# Mutating a nanobody against Staphylococcus VraC

The target was protein VraC from Staphylococcus.

Target sequence: MQHCSNVGHSETRMLIIDEFELQAYQASFHYAENDIPPLFFARFWHVFELFQPFITLPITLVETQVTQNAPLPKQPHVQATLTLLEATKIKHFERYRFEMNVNDVLTVHHTFIKQVKL

Starting nanobody, numbered sequentially along the chain: QVQLVESGGGVVQTGDSLMLSCTVSGHISGIKTMGWFRQTPRKQREFVAAIRRSDDDTIYGNSVKGRFTVSRDNAKNMVYLRMNSLKPEDTAVYFCAVQLGNFQNPDLLLLYVYWGQGTQVTVSS

Modelled complex:
Amino acid sequence: MQHCSNVGHSETRMLIIDEFELQAYQASFHYAENDIPPLFFARFWHVFELFQPFITLPITLVETQVTQNAPLPKQPHVQATLTLLEATKIKHFERYRFEMNVNDVLTVHHTFIKQVKL
Amino acid sequence: QVQLVESGGGVVQTGDSLMLSCTVSGHISGIKTMGWFRQTPRKQREFVAAIRRSDDDTIYGNSVKGRFTVSRDNAKNMVYLRMNSLKPEDTAVYFCAVQLGNFQNPDLLLLYVYWGQGTQVTVSS
């Protein structure tokens, strides 16, 4: 099982918001110019060192949960913290749960599974 | 950073074929899957097709299976969508996009990190 010892570990980074990518995403998903779509931030987990061991694993995203307590300010830099919440083996599957917290107002949970042979 | 530029869109007749191209540039070494989506006004983007870079494994949306073919040119960093037997229902803006992780559900929209600007395909009845 990958990285069970990393459960509870967090990594905080300053994310750089590319204006052209944000505008393209907003236009594509019918968001207004001042709205930052919460799932836009799903693109950033690959910049975290905590996530690098998972990039090459054959994982499946099976659940996404978004919670937002306040509007995100539109600014070129936002602080985000990625936490590995769970790494558990369940029979033929490994389950990994991550939380990304953006600016203390937006939380995205992702649950991945990896099929394993017994 | 990765940039994606689609080309090859246009106006065609029902039953025609068309090939879309997507040029991929920038930091391409991390790309695992290249995909095509399409969107009409007032609807969410619909998965069309994807190809895995490591083994050229492909998956197609149900509405295009058997009619569309996704392929790529490794040397030129291009991905293609050949669309045969086009119908008015295929009228949409077509986007190419890429995944940076080795995910097993390549039809899931939120896993695509970088997107092109889109190219319009219009199929006349």
């Amino acid at each position: 099982m990958q990285h069970c010892s990393n459960v509870g570990h967090s990594e905080t980074r300053m994310l750089i918001i590319d204006e052209f990518e944000l505008q393209a995403y907003q236009a594509s998903f019918h968001y207004a110019e001042n709205d930052i779509p919460p799932l836009f931030f799903a693109r950033f987990w690959h910049v975290f060192e905590l996530f690098q061991p998972f990039i090459t694993l054959p994982i499946t995203l099976v659940e996404t949960q978004v919670t937002q307590n306040a509007p995100l300010p539109k600014q070129p830099h936002v602080q985000a913290t990625l936490t590995l919440l769970e790494a558990t083996k369940i029979k033929h599957f490994e389950r990994y749960r991550f939380e990304m917290n953006v600016n203390d107002v937006l939380t995205v949970h992702h649950t991945f599974i990896k099929q394993v042979k017994l | 950073q990765v940039q994606l530029v689609e080309s090859g869109g246009g106006v065609v007749q029902t039953g025609d074929s068309l090939m879309l191209s997507c040029t991929v540039s920038g930091h391409i070494s991390g790309i695992k899957t290249m995909g095509w989506f399409r969107q009409t006004p007032r609807k969410q983007r619909e998965f069309v097709a994807a190809i895995r870079r490591s083994d050229d494994d492909t998956i197609y949306g149900n509405s295009v299976k058997g009619r569309f073919t996704v392929s790529r040119d490794n040397a030129k960093n291009m991905v293609y969508l050949r669309m045969n037997s086009l119908k008015p229902e295929d009228t949409a803006v077509y986007f190419c996009a890429v995944q940076l992780g080795n995910f097993q559900n390549p039809d899931l929209l939120l896993l695509y990190v970088y997107w092109g600007q889109g190219t319009q395909v219009t199929v006349s009845s």

All structures and binding effects described here were computed, and none were measured.

## 1. Leu108Tyr

Leu108Tyr, in the nanobody's CDR3, was predicted to bind more weakly than the starting sequence and was dropped. Both side chains rested against target Leu61, but in the mutant, binder Leu110 lost its contact with that residue and binder Tyr114 lost target Glu21. The larger ring may have disturbed its neighbours.

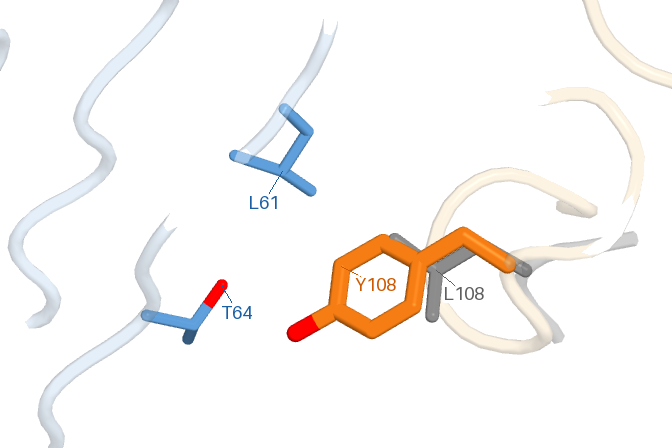
Leu108Tyr near target Leu61 and Thr64, with the old side chain in gray, the new one in orange and target residues in blue. These views use one predicted model apiece and draw its polar contacts as dashes; some don't hold up in repeat predictions, and the text doesn't count them.

## 2. Val113Leu

The CDR3 mutation Val113Leu was predicted to be harmful, so valine stayed. Leucine kept both the packing and the backbone hydrogen bond to target Arg43, which leaves the loss unexplained by contacts.

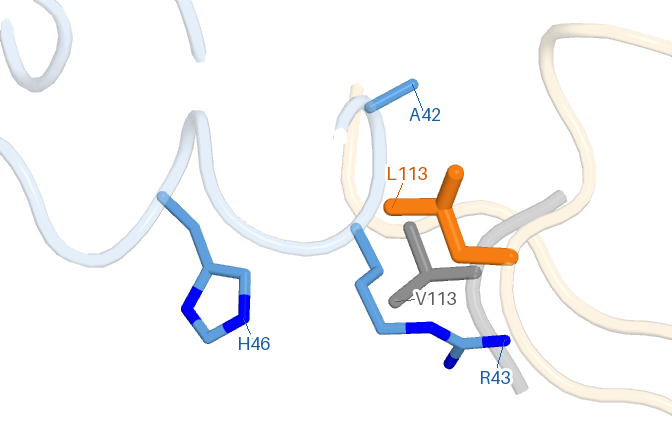
Val113Leu beside target Ala42, Arg43 and His46.

## 3. Lys32Tyr + Asp56Gly

Combining Lys32Tyr in CDR1 with Asp56Gly in CDR2 gave tighter predicted binding, and this mutant became the parent sequence. Lys32 had only grazed target Ile55, while Asp56 and both replacements had no lasting contact with VraC. Binder Asn102 did gain packing against target Leu57, suggesting an indirect effect on the loops. Neither mutation was tested alone, so neither can take the credit.

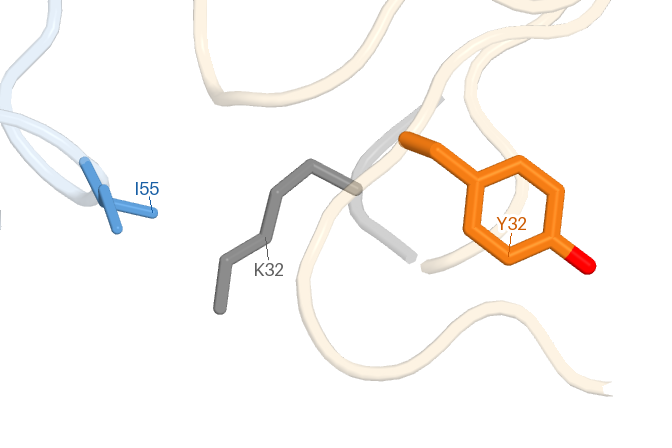
Lys32Tyr near target Ile55.

## 4. Asn105Tyr + Leu108Ile

The CDR3 pair Asn105Tyr + Leu108Ile was predicted to be very harmful and was discarded. In the parent sequence, Asn105 lay against target Thr60 and hydrogen-bonded to the backbone of target Leu61, a residue that binder Leu108 also touched. The mutant could not be placed reliably on VraC, so its contacts are unknown, and the two effects cannot be separated.

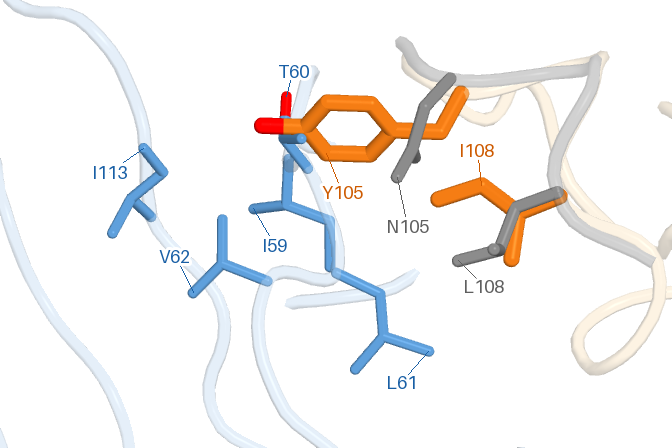
Asn105Tyr + Leu108Ile overlaid on the parent's pose, near target Ile59, Thr60, Leu61, Val62 and Ile113.

## 5. Leu110Glu

With Leu110Glu in CDR3, the nanobody was predicted to bind more tightly, and the mutation was kept. The parent's leucine touched target Leu61. Glutamate preserved that contact, reached target Leu39 and formed a hydrogen bond to target Thr64. It probably suited this mixed surface because its methylenes can lie against leucines while its carboxylate accepts a bond from a hydroxyl.

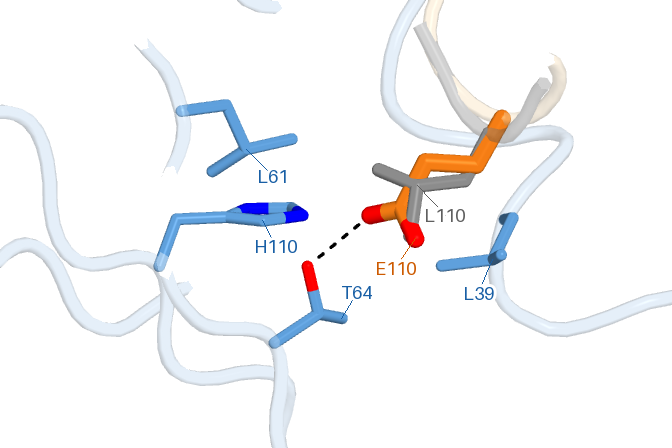
Leu110Glu among target Leu39, Leu61, Thr64 and His110.

## 6. Leu108Val

Leu108Val was predicted to be harmless but offered no gain, so leucine remained. The shorter valine only brushed target Leu61. Binder Leu109 and Glu110 lost some packing, while framework Gly116 and Gln117 gained hydrogen bonds to target Ser28 and Ala24, respectively. Either these changes cancelled out or close packing at position 108 mattered little.

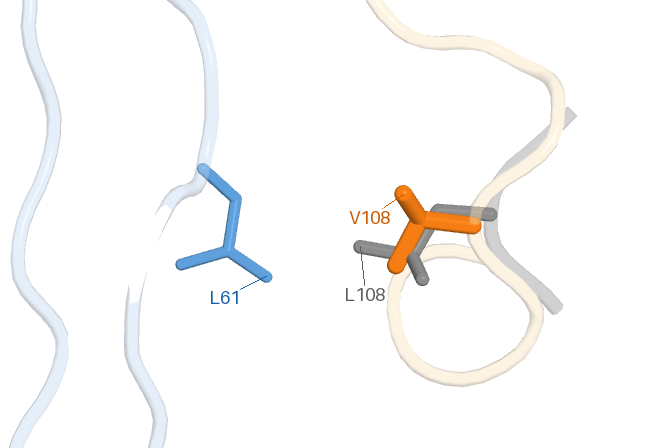
Leu108Val next to target Leu61.

## 7. Phe103Tyr

Predicted binding was essentially unchanged by Phe103Tyr in CDR3, which was not adopted. Phenylalanine sat against target Trp45, Ile59 and Phe112. Tyrosine lost the tryptophan contact but held the others, suggesting that either aromatic ring could serve this hydrophobic patch.

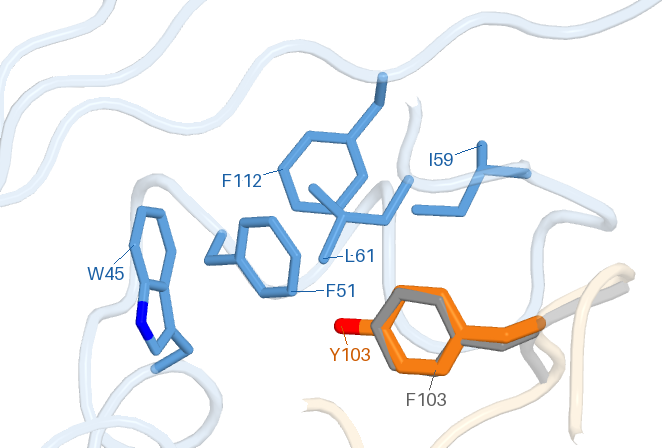
Phe103Tyr with target Trp45, Phe51, Ile59, Leu61 and Phe112.

## 8. Gln104Arg

Gln104Arg, also in CDR3, was predicted to be neutral, and glutamine was retained. Both residues lay along target Pro58 and Ile59 and made a backbone-to-backbone hydrogen bond with the latter. Such a bond needs no particular side chain, which probably explains the tolerance.

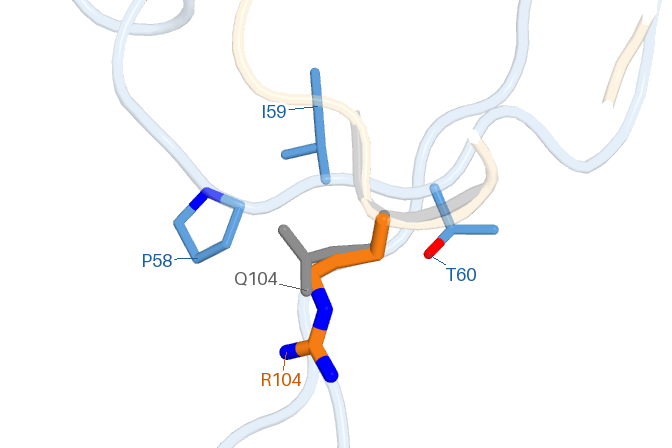
Gln104Arg alongside target Pro58, Ile59 and Thr60.

## 9. Gly30Arg

The CDR1 mutation Gly30Arg was predicted to be helpful and joined the parent sequence. Glycine had made no persistent contact, whereas arginine reached target His46 and Ile55 and hydrogen-bonded to target Gln52. Binder Tyr32 also settled against target Ile55, and binder Glu110 gained a hydrogen bond to target His110, although binder Ile31 lost target Thr56. Adding a side chain here seems to have helped CDR1 engage the surface around target Ile55.

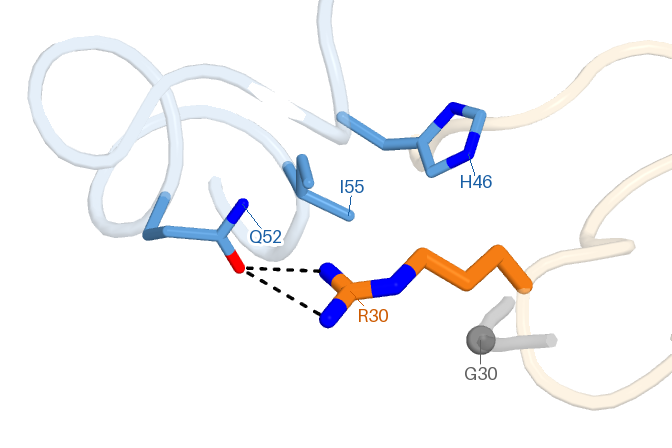
Gly30Arg near target His46, Gln52 and Ile55.

## 10. Asn105Thr

The Asn105Thr mutant was predicted to bind much more weakly and was rejected. Threonine made only glancing contact with target Thr60 and Leu61 and lost asparagine's hydrogen bond to the Leu61 backbone. Its short, branched side chain probably could not reach the strand as the amide had.

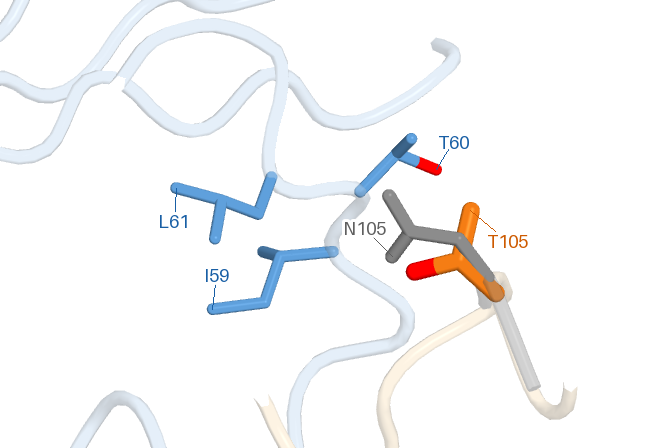
Asn105Thr beside target Ile59, Thr60 and Leu61.

## 11. Gly101Leu

Gly101Leu in CDR3 made predicted binding far weaker, so glycine stayed. Where glycine had merely skimmed target Ile55, leucine pressed against target Trp45, Phe51 and Ile55. However, binder Arg30 lost target Gln52 and Ile55, and framework Arg45 lost its hydrogen bond to target Ser28. Despite other new CDR3 contacts, the added bulk may have pushed the interface out of alignment.

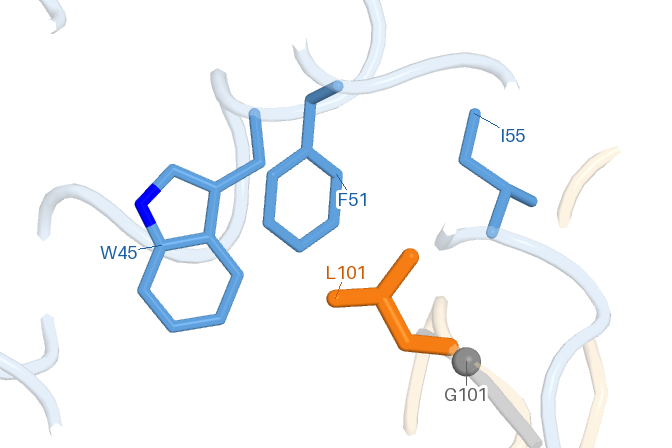
Gly101Leu with target Trp45, Phe51 and Ile55.

## 12. Leu111Ser + Tyr114His

Together, the CDR3 mutations Leu111Ser + Tyr114His were predicted to be strongly harmful, and neither was kept. Leu111 had nestled against target Trp45 and Leu61, but serine found no stable partner. Tyr114 had leaned on target Glu21 and Arg43, which histidine scarcely reached. Binder Arg30 and Tyr32 also lost target Ile55. Reduced packing is a plausible cause, though each mutation's share is unknown.

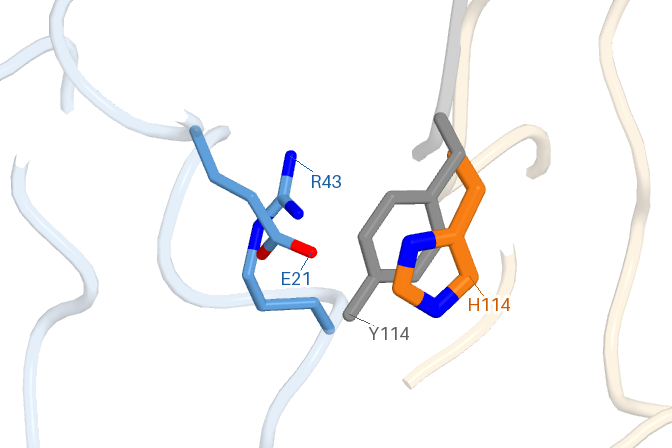
Tyr114His near target Glu21 and Arg43.

## 13. Asn105Gln

Weaker binding was predicted for Asn105Gln, leaving the parent sequence unchanged. Glutamine kept the contact with target Thr60 and the hydrogen bond to the target Leu61 backbone, and even added packing on Leu61. The contacts alone do not explain the loss. Keeping the amide may have made it less damaging than threonine, with the extra methylene still fitting imperfectly.

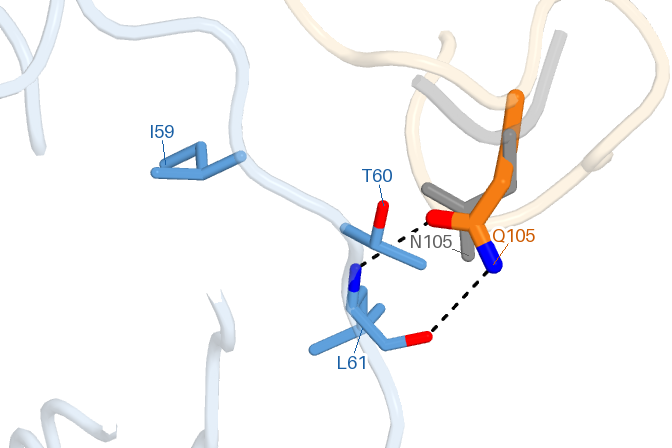
Asn105Gln beside target Ile59, Thr60 and Leu61.

## 14. Leu111Phe

Leu111Phe was predicted to be harmful and was set aside. The ring kept target Leu61 but exchanged target Trp45 for Ala42, His110 and Phe112. The nanobody shifted on VraC, with binder Tyr32 losing target Ile55 and binder Glu110 losing target Leu39. Phenylalanine was probably too bulky to fit without rearranging the interface.

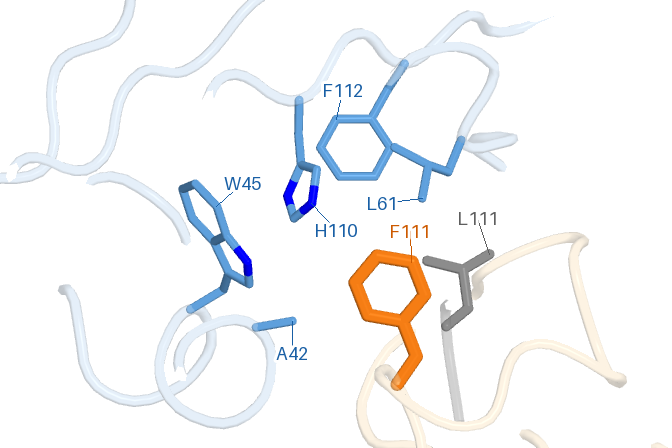
Leu111Phe among target Ala42, Trp45, Leu61, His110 and Phe112.

## 15. Asn102Pro

Asn102Pro in CDR3 was predicted to bind far more weakly and was not carried forward. Asparagine had made a backbone-to-backbone hydrogen bond with target Ile55, bonded to the target Thr56 backbone, and touched target Thr56 and Leu57. Proline only rested on Ile55, which binder Arg30 and Tyr32 no longer contacted. Proline lacks both a backbone NH and a polar side chain, and it restricts loop shape, any of which could have contributed.

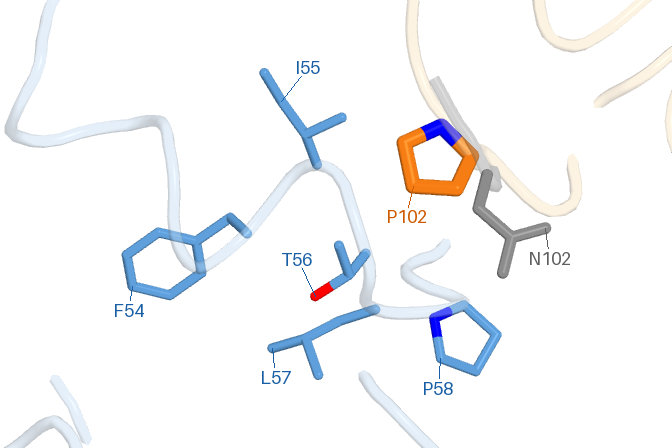
Asn102Pro along target Phe54, Ile55, Thr56, Leu57 and Pro58.

## 16. Arg30Asn

Arg30Asn was predicted to bind about as tightly as the parent sequence, so arginine was retained. Asparagine kept the contact with target Ile55 while giving up target His46 and the hydrogen bond to target Gln52. This suggests that arginine's advantage over glycine did not depend on its charge or on that bond.

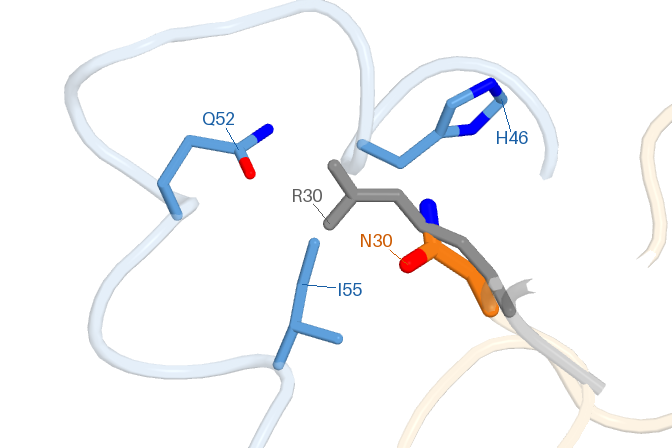
Arg30Asn near target His46, Gln52 and Ile55.

## The final design and what VraC wants from a binder

The best design carried Gly30Arg + Lys32Tyr + Asp56Gly + Leu110Glu. It was predicted to bind much more tightly than the starting nanobody, and its interface was modelled with confidence.

Final sequence: QVQLVESGGGVVQTGDSLMLSCTVSGHISRIYTMGWFRQTPRKQREFVAAIRRSDGDTIYGNSVKGRFTVSRDNAKNMVYLRMNSLKPEDTAVYFCAVQLGNFQNPDLLELYVYWGQGTQVTVSS

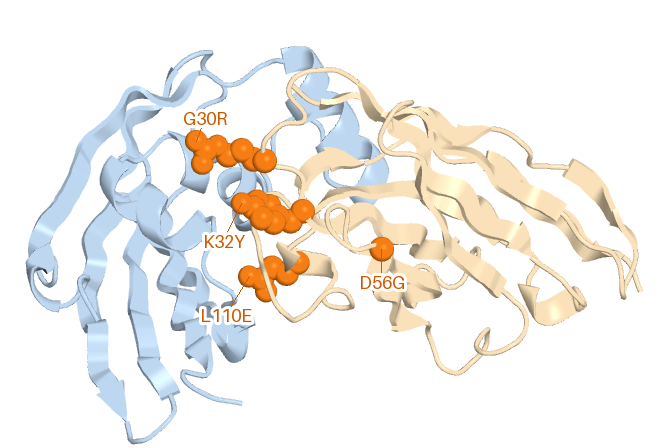
The final complex, with VraC in pale blue, the nanobody in pale orange and side chains that differ from the start as orange spheres.

The predictions favored an interface carried by CDR3, following the target backbone from Ile55 to Leu61 with hydrogen bonds from binder Asn102, Gln104 and Asn105. Asparagine was the best residue tried at 105, whereas 104 bonded through its backbone and also accepted arginine.

For the hydrophobic surface around target Trp45, Ile59, Leu61 and Phe112, they favored a binder with an aromatic ring at 103 and leucine at 111, along with leucine or valine at 108. Glutamate was preferred at binder position 110, where it met target Thr64 and His110. Binder Val113 and Tyr114 covered target Arg43, and either arginine or asparagine at binder position 30 reached target Ile55.

The predictions argued against added bulk at binder positions 101, 108, 111 and 113, proline at 102, and shrinking 111 and 114 together. New hydrophobic contacts brought no predicted benefit at 101 or 111, where they came at the cost of existing interactions.